Side-chain requirements for a nanobody against ribonuclease VapC

The chosen site on ribonuclease VapC from Cyanobacteriota posed a problem of mixed chemistry. Its helices and loops placed acidic and amide side chains among aromatic and aliphatic ones, so a binder had to cover nonpolar surface while supplying partners for the polar groups it shielded from water. All structures and binding effects described here were computed, not measured.

The target sequence was: MLVADTNVLIELFQPTANAEAVQAVWASDQDWHLPGLWIPEFRHILLKYLRSGAILLDEALAILADANAQFAHRTISVNTCECLAIAHRHGFSSYVAEFVLLARQLGCPLLTFDRKLLQLFPDVALKPGS

The starting nanobody (VHH) sequence was: QVQLVESGGGLVQPRGSLRLSCAASGFTFSVYNISWYRQAPGKEREMVSTIRNFNGRTNYSDSVKGRFTISRDNAKNTVYLHMNSLKPEDTAVYYCNAPGGKDLPWGQGTQVTVSS

Computed backbone of the complex, before any changes:
């Protein structure tokens, strides 16, 4: 069981050089959970691919449908007050706090490529392939 | 050595059929989205079809939709392009690649020639 950052989740659908490390985790553990923030973040990443011409609109809509089918029921709420408190304490956005707090609430790793999260939250943050 | 090898091309009559193969070695083919491309003489290389790693979803260019079928065999590290109802305008060198993924060199391609 783990929490996936959106920058890890996207590698299942739009593989980059990071895809092999992410796929190795997916092959060993498909019990991934996410805070509700993943939906608008994932959608925005797809919009960037659309704007660059890397994918077409019907392709992006199909990817979003596939991601929703796989992960919408894996979406878990976190305490909003605690998100604000941790974001204030560490000086980063409350969006990032949702991923960290969910991982702590579930007692499992947070898979992320975010270097700052890996440094600030070594108790939960884990880089794919490490 | 990372390698892509296209095969199965040839000379065919109009309305004929061919099956192209793309075999990969030196990397994990199954984690990437794989596309077939083609390049006719004097033209730019164009995407023909894509098969996605997640759930095997497929996409086709309008020029080949309904005539071509892409498929994947992950156990053999191979992607196929089944081409039916071939037309003279399908004459090209066909390539496979994983755009946006691993930085893969292009293969030599496989020539498809549909007689006029």
């Amino acid at each position: 069981m783990l929490v996936a950052d959106t920058n890890v989740l996207i590698e299942l659908f739009q593989p980059t050089a990071n895809a092999e490390a992410v796929q190795a985790v997916w092959a060993s553990d498909q019990d991934w959970h996410l805070p509700g923030l993943w939906i608008p973040e994932f959608r925005h990443i797809l919009l960037k691919y659309l704007r660059s011409g890397a994918i077409l609109l019907d392709e992006a809509l199909a990817i979003l449908a596939d991601a929703n089918a796989q992960f919408a029921h894996r979406t878990i709420s976190v305490n909003t007050c605690e998100c604000l408190a941790i974001a204030h304490r560490h000086g980063f956005s409350s969006y990032v706090a949702e991923f960290v707090l969910l991982a702590r609430q579930l007692g499992c790793p947070l898979l992320t490529f975010d270097r700052k999260l890996l440094q600030l939250f070594p108790d939960v943050a884990l880089k794919p392939g490490s | 050595q990372v390698q892509l090898v296209e095969s199965g091309g040839g000379l065919v009559q109009p309305r004929g059929s061919l099956r192209l193969s793309c075999a990969a070695s030196g990397f994990t083919f199954s984690v990437y989205n794989i596309s077939w491309y083609r390049q006719a003489p004097g033209k730019e290389r164009e995407m023909v079809s894509t098969i996605r790693n997640f759930n095997g979803r497929t996409n086709y260019s309008d020029s080949v939709k309904g005539r071509f079928t892409i498929s994947r065999d992950n156990a053999k590290n191979t992607v196929y392009l089944h081409m039916n109802s071939l037309k003279p305008e399908d004459t090209a060198v066909y390539y496979c690649n994983a755009p946006g993924g691993k930085d893969l060199p292009w293969g030599q391609g496989t020539q498809v020639t549909v007689s006029s």

Residues were numbered sequentially along each chain, without an antibody numbering scheme. Each design was compared with the baseline, the best design up to that point.

The first design carried F54K in the binder's CDR2, where Phe54 had packed against target Phe13, Asp66 and Gln70. The predicted verdict was that the substitution was inconsequential, and it was not kept. Lysine hydrogen-bonded to Gln70, while elsewhere binder Thr28 gained a hydrogen bond to target Glu20 and binder Tyr32 and Arg52 lost theirs. These gains and losses may have roughly cancelled.

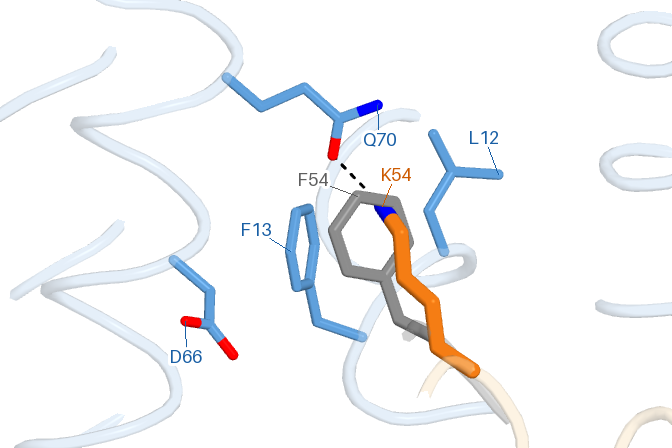
F54K near target Leu12, Phe13, Asp66 and Gln70, with the old side chain in gray, the new one in orange and target residues in blue. Each close-up shows one of several predicted models, with close polar atoms joined by dashes; only those that persist from model to model count as bonds in the text.

The next substitution, G100Y, replaced a CDR3 glycine that had only grazed target Pro15 and Thr16. In predicted binding, the design was inferior to the baseline and was set aside. Tyrosine merely brushed Thr16 and Glu20, so it probably cost the loop flexibility without burying useful surface.

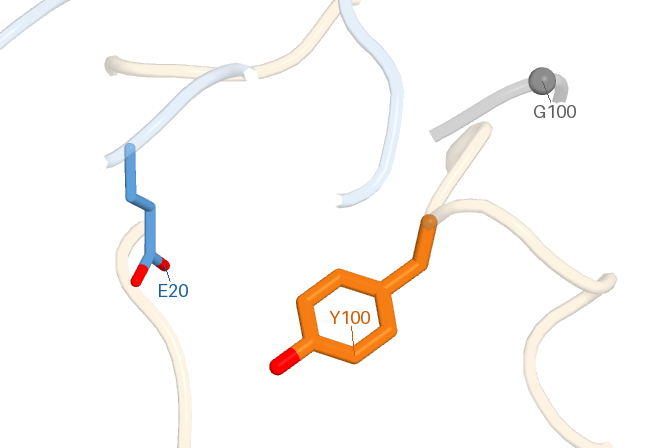
G100Y near target Glu20, with the old binder laid onto the new pose.

In CDR1, Y32V replaced a tyrosine that had packed on target Pro15 and Glu20 and hydrogen-bonded to the latter. Introducing it greatly decreased the predicted affinity, and it was discarded. No reliable pose emerged. A short, branched valine presumably could neither cover the proline as an aromatic ring does nor reach the carboxylate.

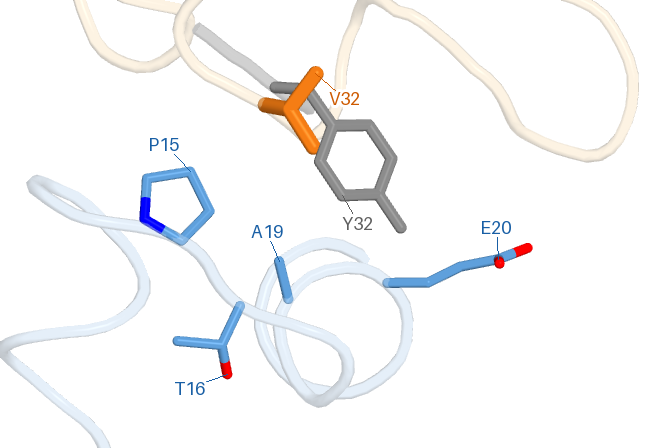
Y32V with target Pro15, Thr16, Ala19 and Glu20.

The neighbouring substitution, N33L, changed a binder asparagine that had hydrogen-bonded to the backbone of target Phe13. It was expected to weaken binding severely and was rejected. The complex could not be modelled with confidence. Leucine resembles asparagine in size but lacks its amide, and would probably have left a buried backbone group without a partner.

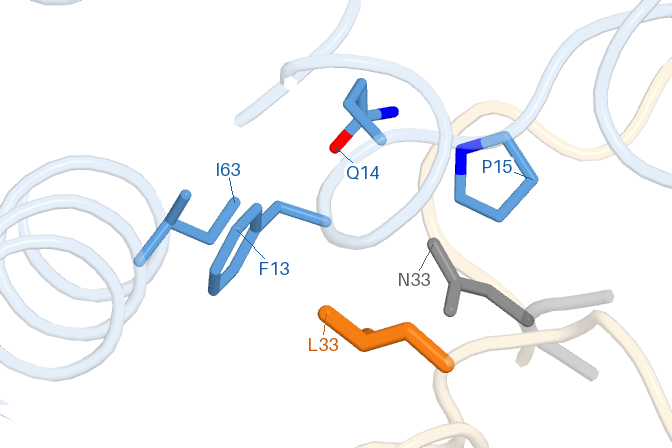
N33L with target Phe13, Gln14, Pro15 and Ile63.

N53G removed a CDR2 side chain at a position that had hydrogen-bonded to the backbone of target Leu12. The computed result was improved binding, and this design became the baseline. Glycine made no lasting contact, but the whole binder shifted. Its Val31 backbone now hydrogen-bonded to target Gln23, its Ser35 hydrogen-bonded to Glu59, and its framework Tyr37 packed on Leu56. Binder Tyr32 lost its hydrogen bond to Glu20, and Arg52 lost those to Phe13 and Gln14. A smaller, more flexible residue may have allowed a better overall fit.

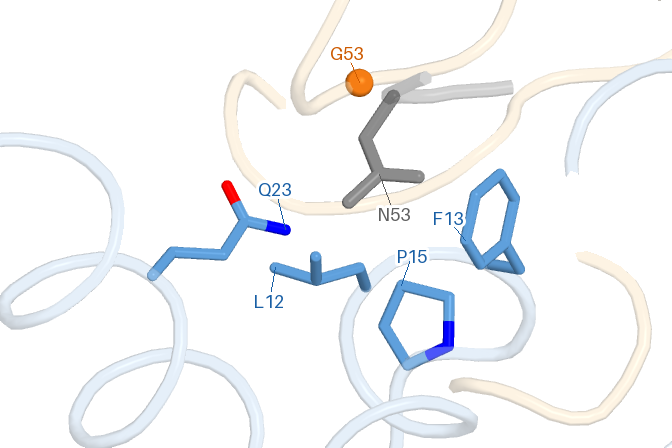
N53G with target Leu12, Phe13, Pro15 and Gln23.

R52K/F54R/G100R was made on the shifted binder. Its Arg52 had packed on target Phe13, Ile63 and Asp66 and formed a salt bridge with Asp66, while Phe54 had lain among Leu12, Phe13, Gln23, Trp26 and Gln70. Gly100 had shared a backbone hydrogen bond with target Ala54. According to the prediction, the design was far worse at holding the target, and it was dropped. It yielded no credible pose. A charge in the largely nonpolar pocket around Phe54 was a plausible cause, although the effects of the substitutions could not be separated.

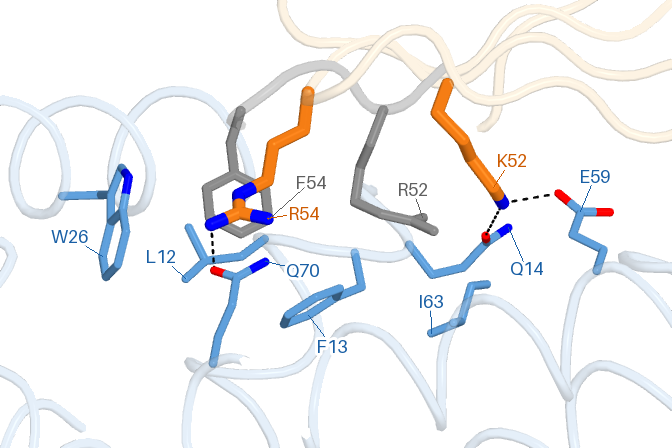
F54R and R52K with target Leu12, Phe13, Gln14, Trp26, Glu59, Ile63 and Gln70.

G100F then changed only the binder glycine whose backbone had bonded to target Ala54. The variant was predicted to be detrimental and was not retained. Phenylalanine only skimmed Gln14, Pro15 and Thr16, the backbone bond disappeared, and binder Ser35 and Met47 lost contact with target Glu59. As with tyrosine, a bulky ring seemed to restrict the loop while finding little to pack against.

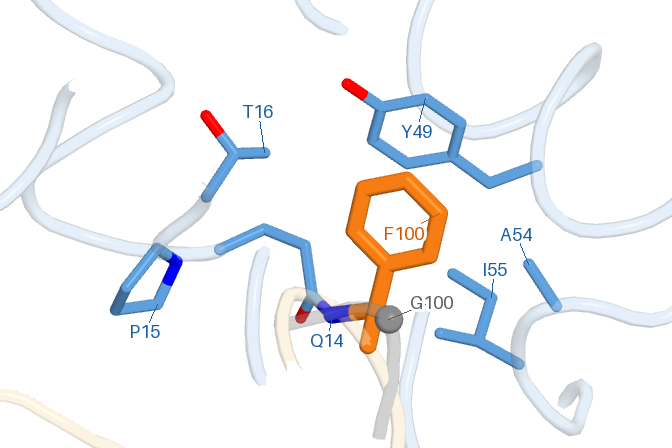
G100F with target Gln14, Pro15, Thr16, Tyr49, Ala54 and Ile55.

G101H altered the adjacent CDR3 glycine, which had lain in marginal contact with target Gln14, Pro15 and Thr16. In modelled binding, this design was superior to the baseline and replaced it. Histidine formed no persistent contact, and binder Pro99 ceased to pack on target Glu59. The contacts did not explain the gain.

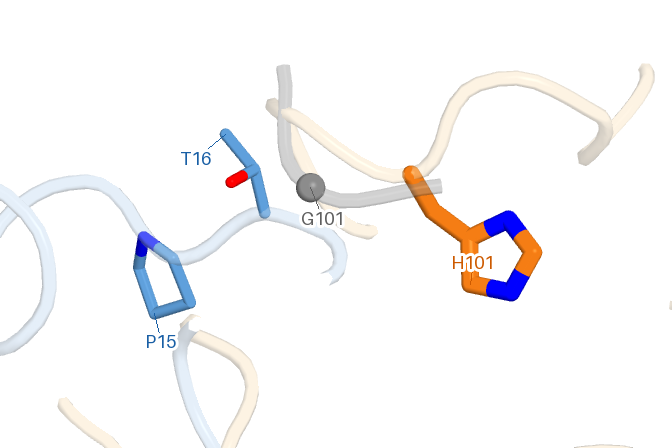
G101H near target Pro15 and Thr16.

V31A/N33P/P99L spanned CDR1 and CDR3. Binder Val31 had packed on target Ala19, Glu20 and Gln23, with a backbone hydrogen bond to Gln23. Asn33 had bonded to the Phe13 backbone and packed on Pro15, and the Pro99 backbone had bonded to Gln14. Introducing the set sharply lowered the predicted affinity, and it was abandoned. No dependable pose was found. Loss of the Asn33 amide might have sufficed, given the N33L result, but the other substitutions could also have contributed.

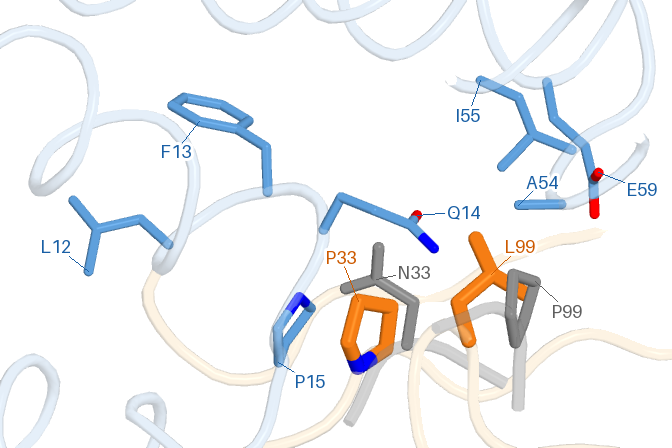
P99L and N33P with target Leu12, Phe13, Gln14, Pro15, Ala54, Ile55 and Glu59.

D103G removed a CDR3 aspartate that had no regular contact with the target. Binding was expected to be essentially unchanged, and the baseline stood. Glycine was equally uninvolved, consistent with a position outside the interface.

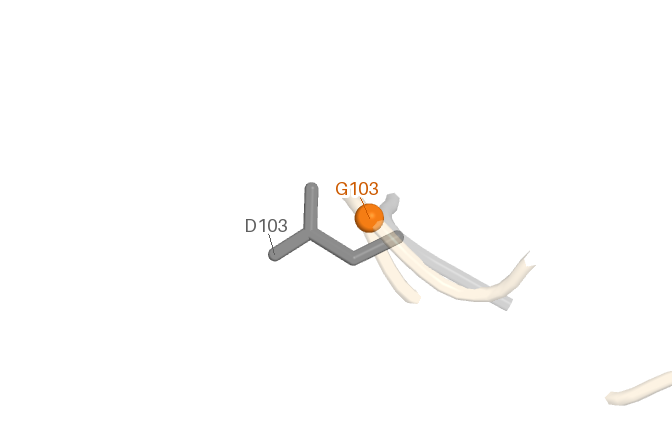
D103G, with no target residue close enough to be drawn.

In CDR2, R57V replaced an arginine that had packed against target Asp66 and formed a salt bridge with it. The calculation indicated improved binding, and the substitution was carried forward. Valine scarcely reached Asp66, so no new contact accounted for the gain. Exposed salt bridges often contribute little once the cost of shedding water is paid, which may explain why this one was dispensable.

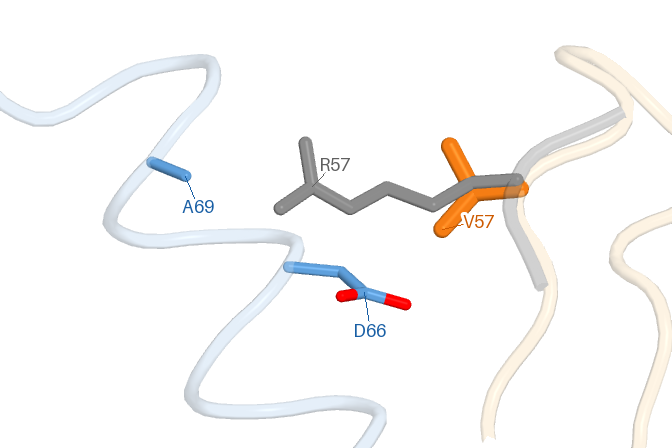
R57V with target Asp66 and Ala69.

Y32S returned to the CDR1 tyrosine, which in this baseline packed on target Pro15. According to the prediction, it made the binder worse at holding the target, and tyrosine was retained. Serine hardly touched Pro15, although binder Pro99 regained its packing on Glu59 and Gly100 its backbone bond to Ala54. Together with Y32V, this suggested that covering the proline required a large side chain such as the tyrosine ring.

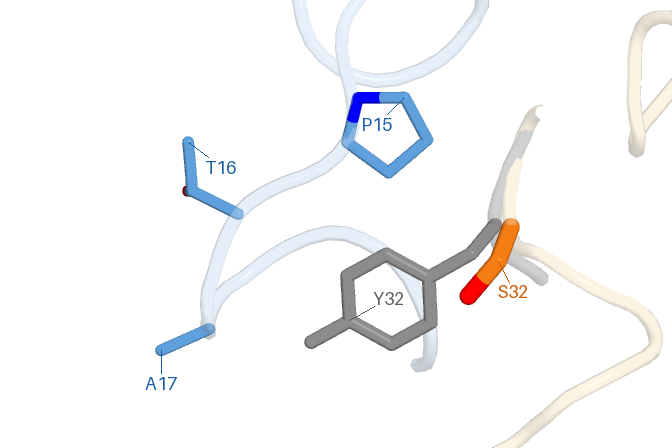
Y32S with target Pro15, Thr16 and Ala17.

Y32H/N33I/P99V changed the binder residues that had engaged target Pro15, the Phe13 backbone and Gln14, respectively. The predicted verdict was strongly detrimental, and none of the substitutions was kept. The binder could not be placed with confidence. No single cause was isolated, but the result matched those of the other designs lacking Asn33.

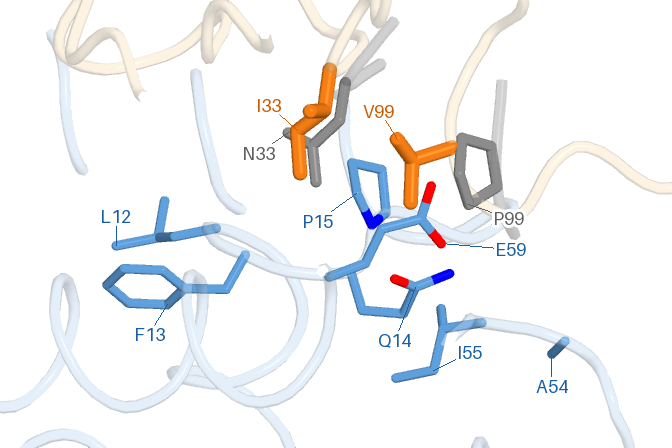
P99V and N33I with target Leu12, Phe13, Gln14, Pro15, Ala54, Ile55 and Glu59.

D103G was tried again on the baseline containing Val57, in which binder Asp103 still made no sustained target contact. Its predicted binding was on par with the baseline, which was left unchanged. Glycine again stayed clear of the target, suggesting that this side chain mattered little.

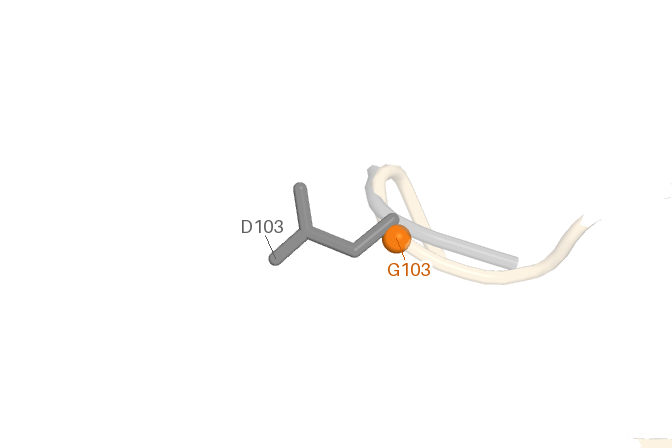
The repeated D103G substitution, with no target residue near enough to be shown.

F29V/V57R/H101V combined changes in all three CDRs. Binder Phe29 and His101 had made no stable target contact, and Val57 had only brushed target Asp66. Introducing the set increased the predicted affinity, and it became the baseline. Arg57 recovered its packing and salt bridge with Asp66, while neither new valine engaged the target. Binder Pro99 gained packing on Ile55, and Val31 lost its packing on Gln23. Because removing Arg57 had earlier been favourable, the gain could not simply be credited to its return; the valines may have acted indirectly through loop shape.

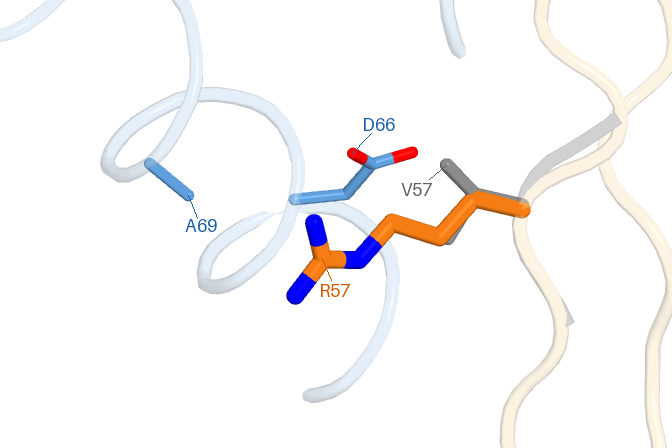
V57R with target Asp66 and Ala69.

This design was the best overall. It differed from the start by F29V/N53G/G101V, had a confidently modelled interface, and was predicted to bind far better than the starting nanobody.

Its sequence was: QVQLVESGGGLVQPRGSLRLSCAASGFTVSVYNISWYRQAPGKEREMVSTIRGFNGRTNYSDSVKGRFTISRDNAKNTVYLHMNSLKPEDTAVYYCNAPGVKDLPWGQGTQVTVSS

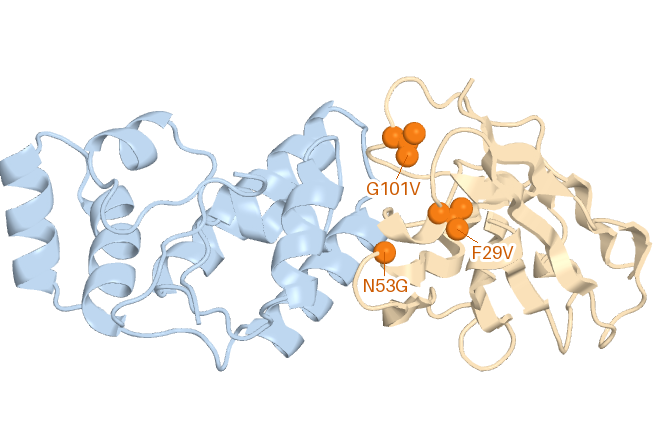
The whole final complex, with the target in pale blue, the binder in pale orange and side chains that differ from the start as orange spheres.

Overall, the predictions favoured a binder that gripped the target loop from Phe13 to Thr16 with an aromatic Tyr32 over Pro15 and a small polar Asn33 bonded to the Phe13 backbone, supported by the Pro99 backbone at Gln14. In the preferred pose, binder Phe54 filled the pocket around target Leu12, Phe13 and Trp26, although lysine had been tolerated there in the original pose. Binder Arg52 paired with target Asp66, and the hydroxyls of Ser35 and Tyr37 met Glu59, though these residues were never varied alone. Arginine at binder position 57 appeared optional, and positions 101 and 103 tolerated change. The predictions favoured glycine at binder positions 53 and 100, and argued against shrinking Tyr32, replacing Asn33 with a nonpolar residue, or placing an aromatic ring at position 100.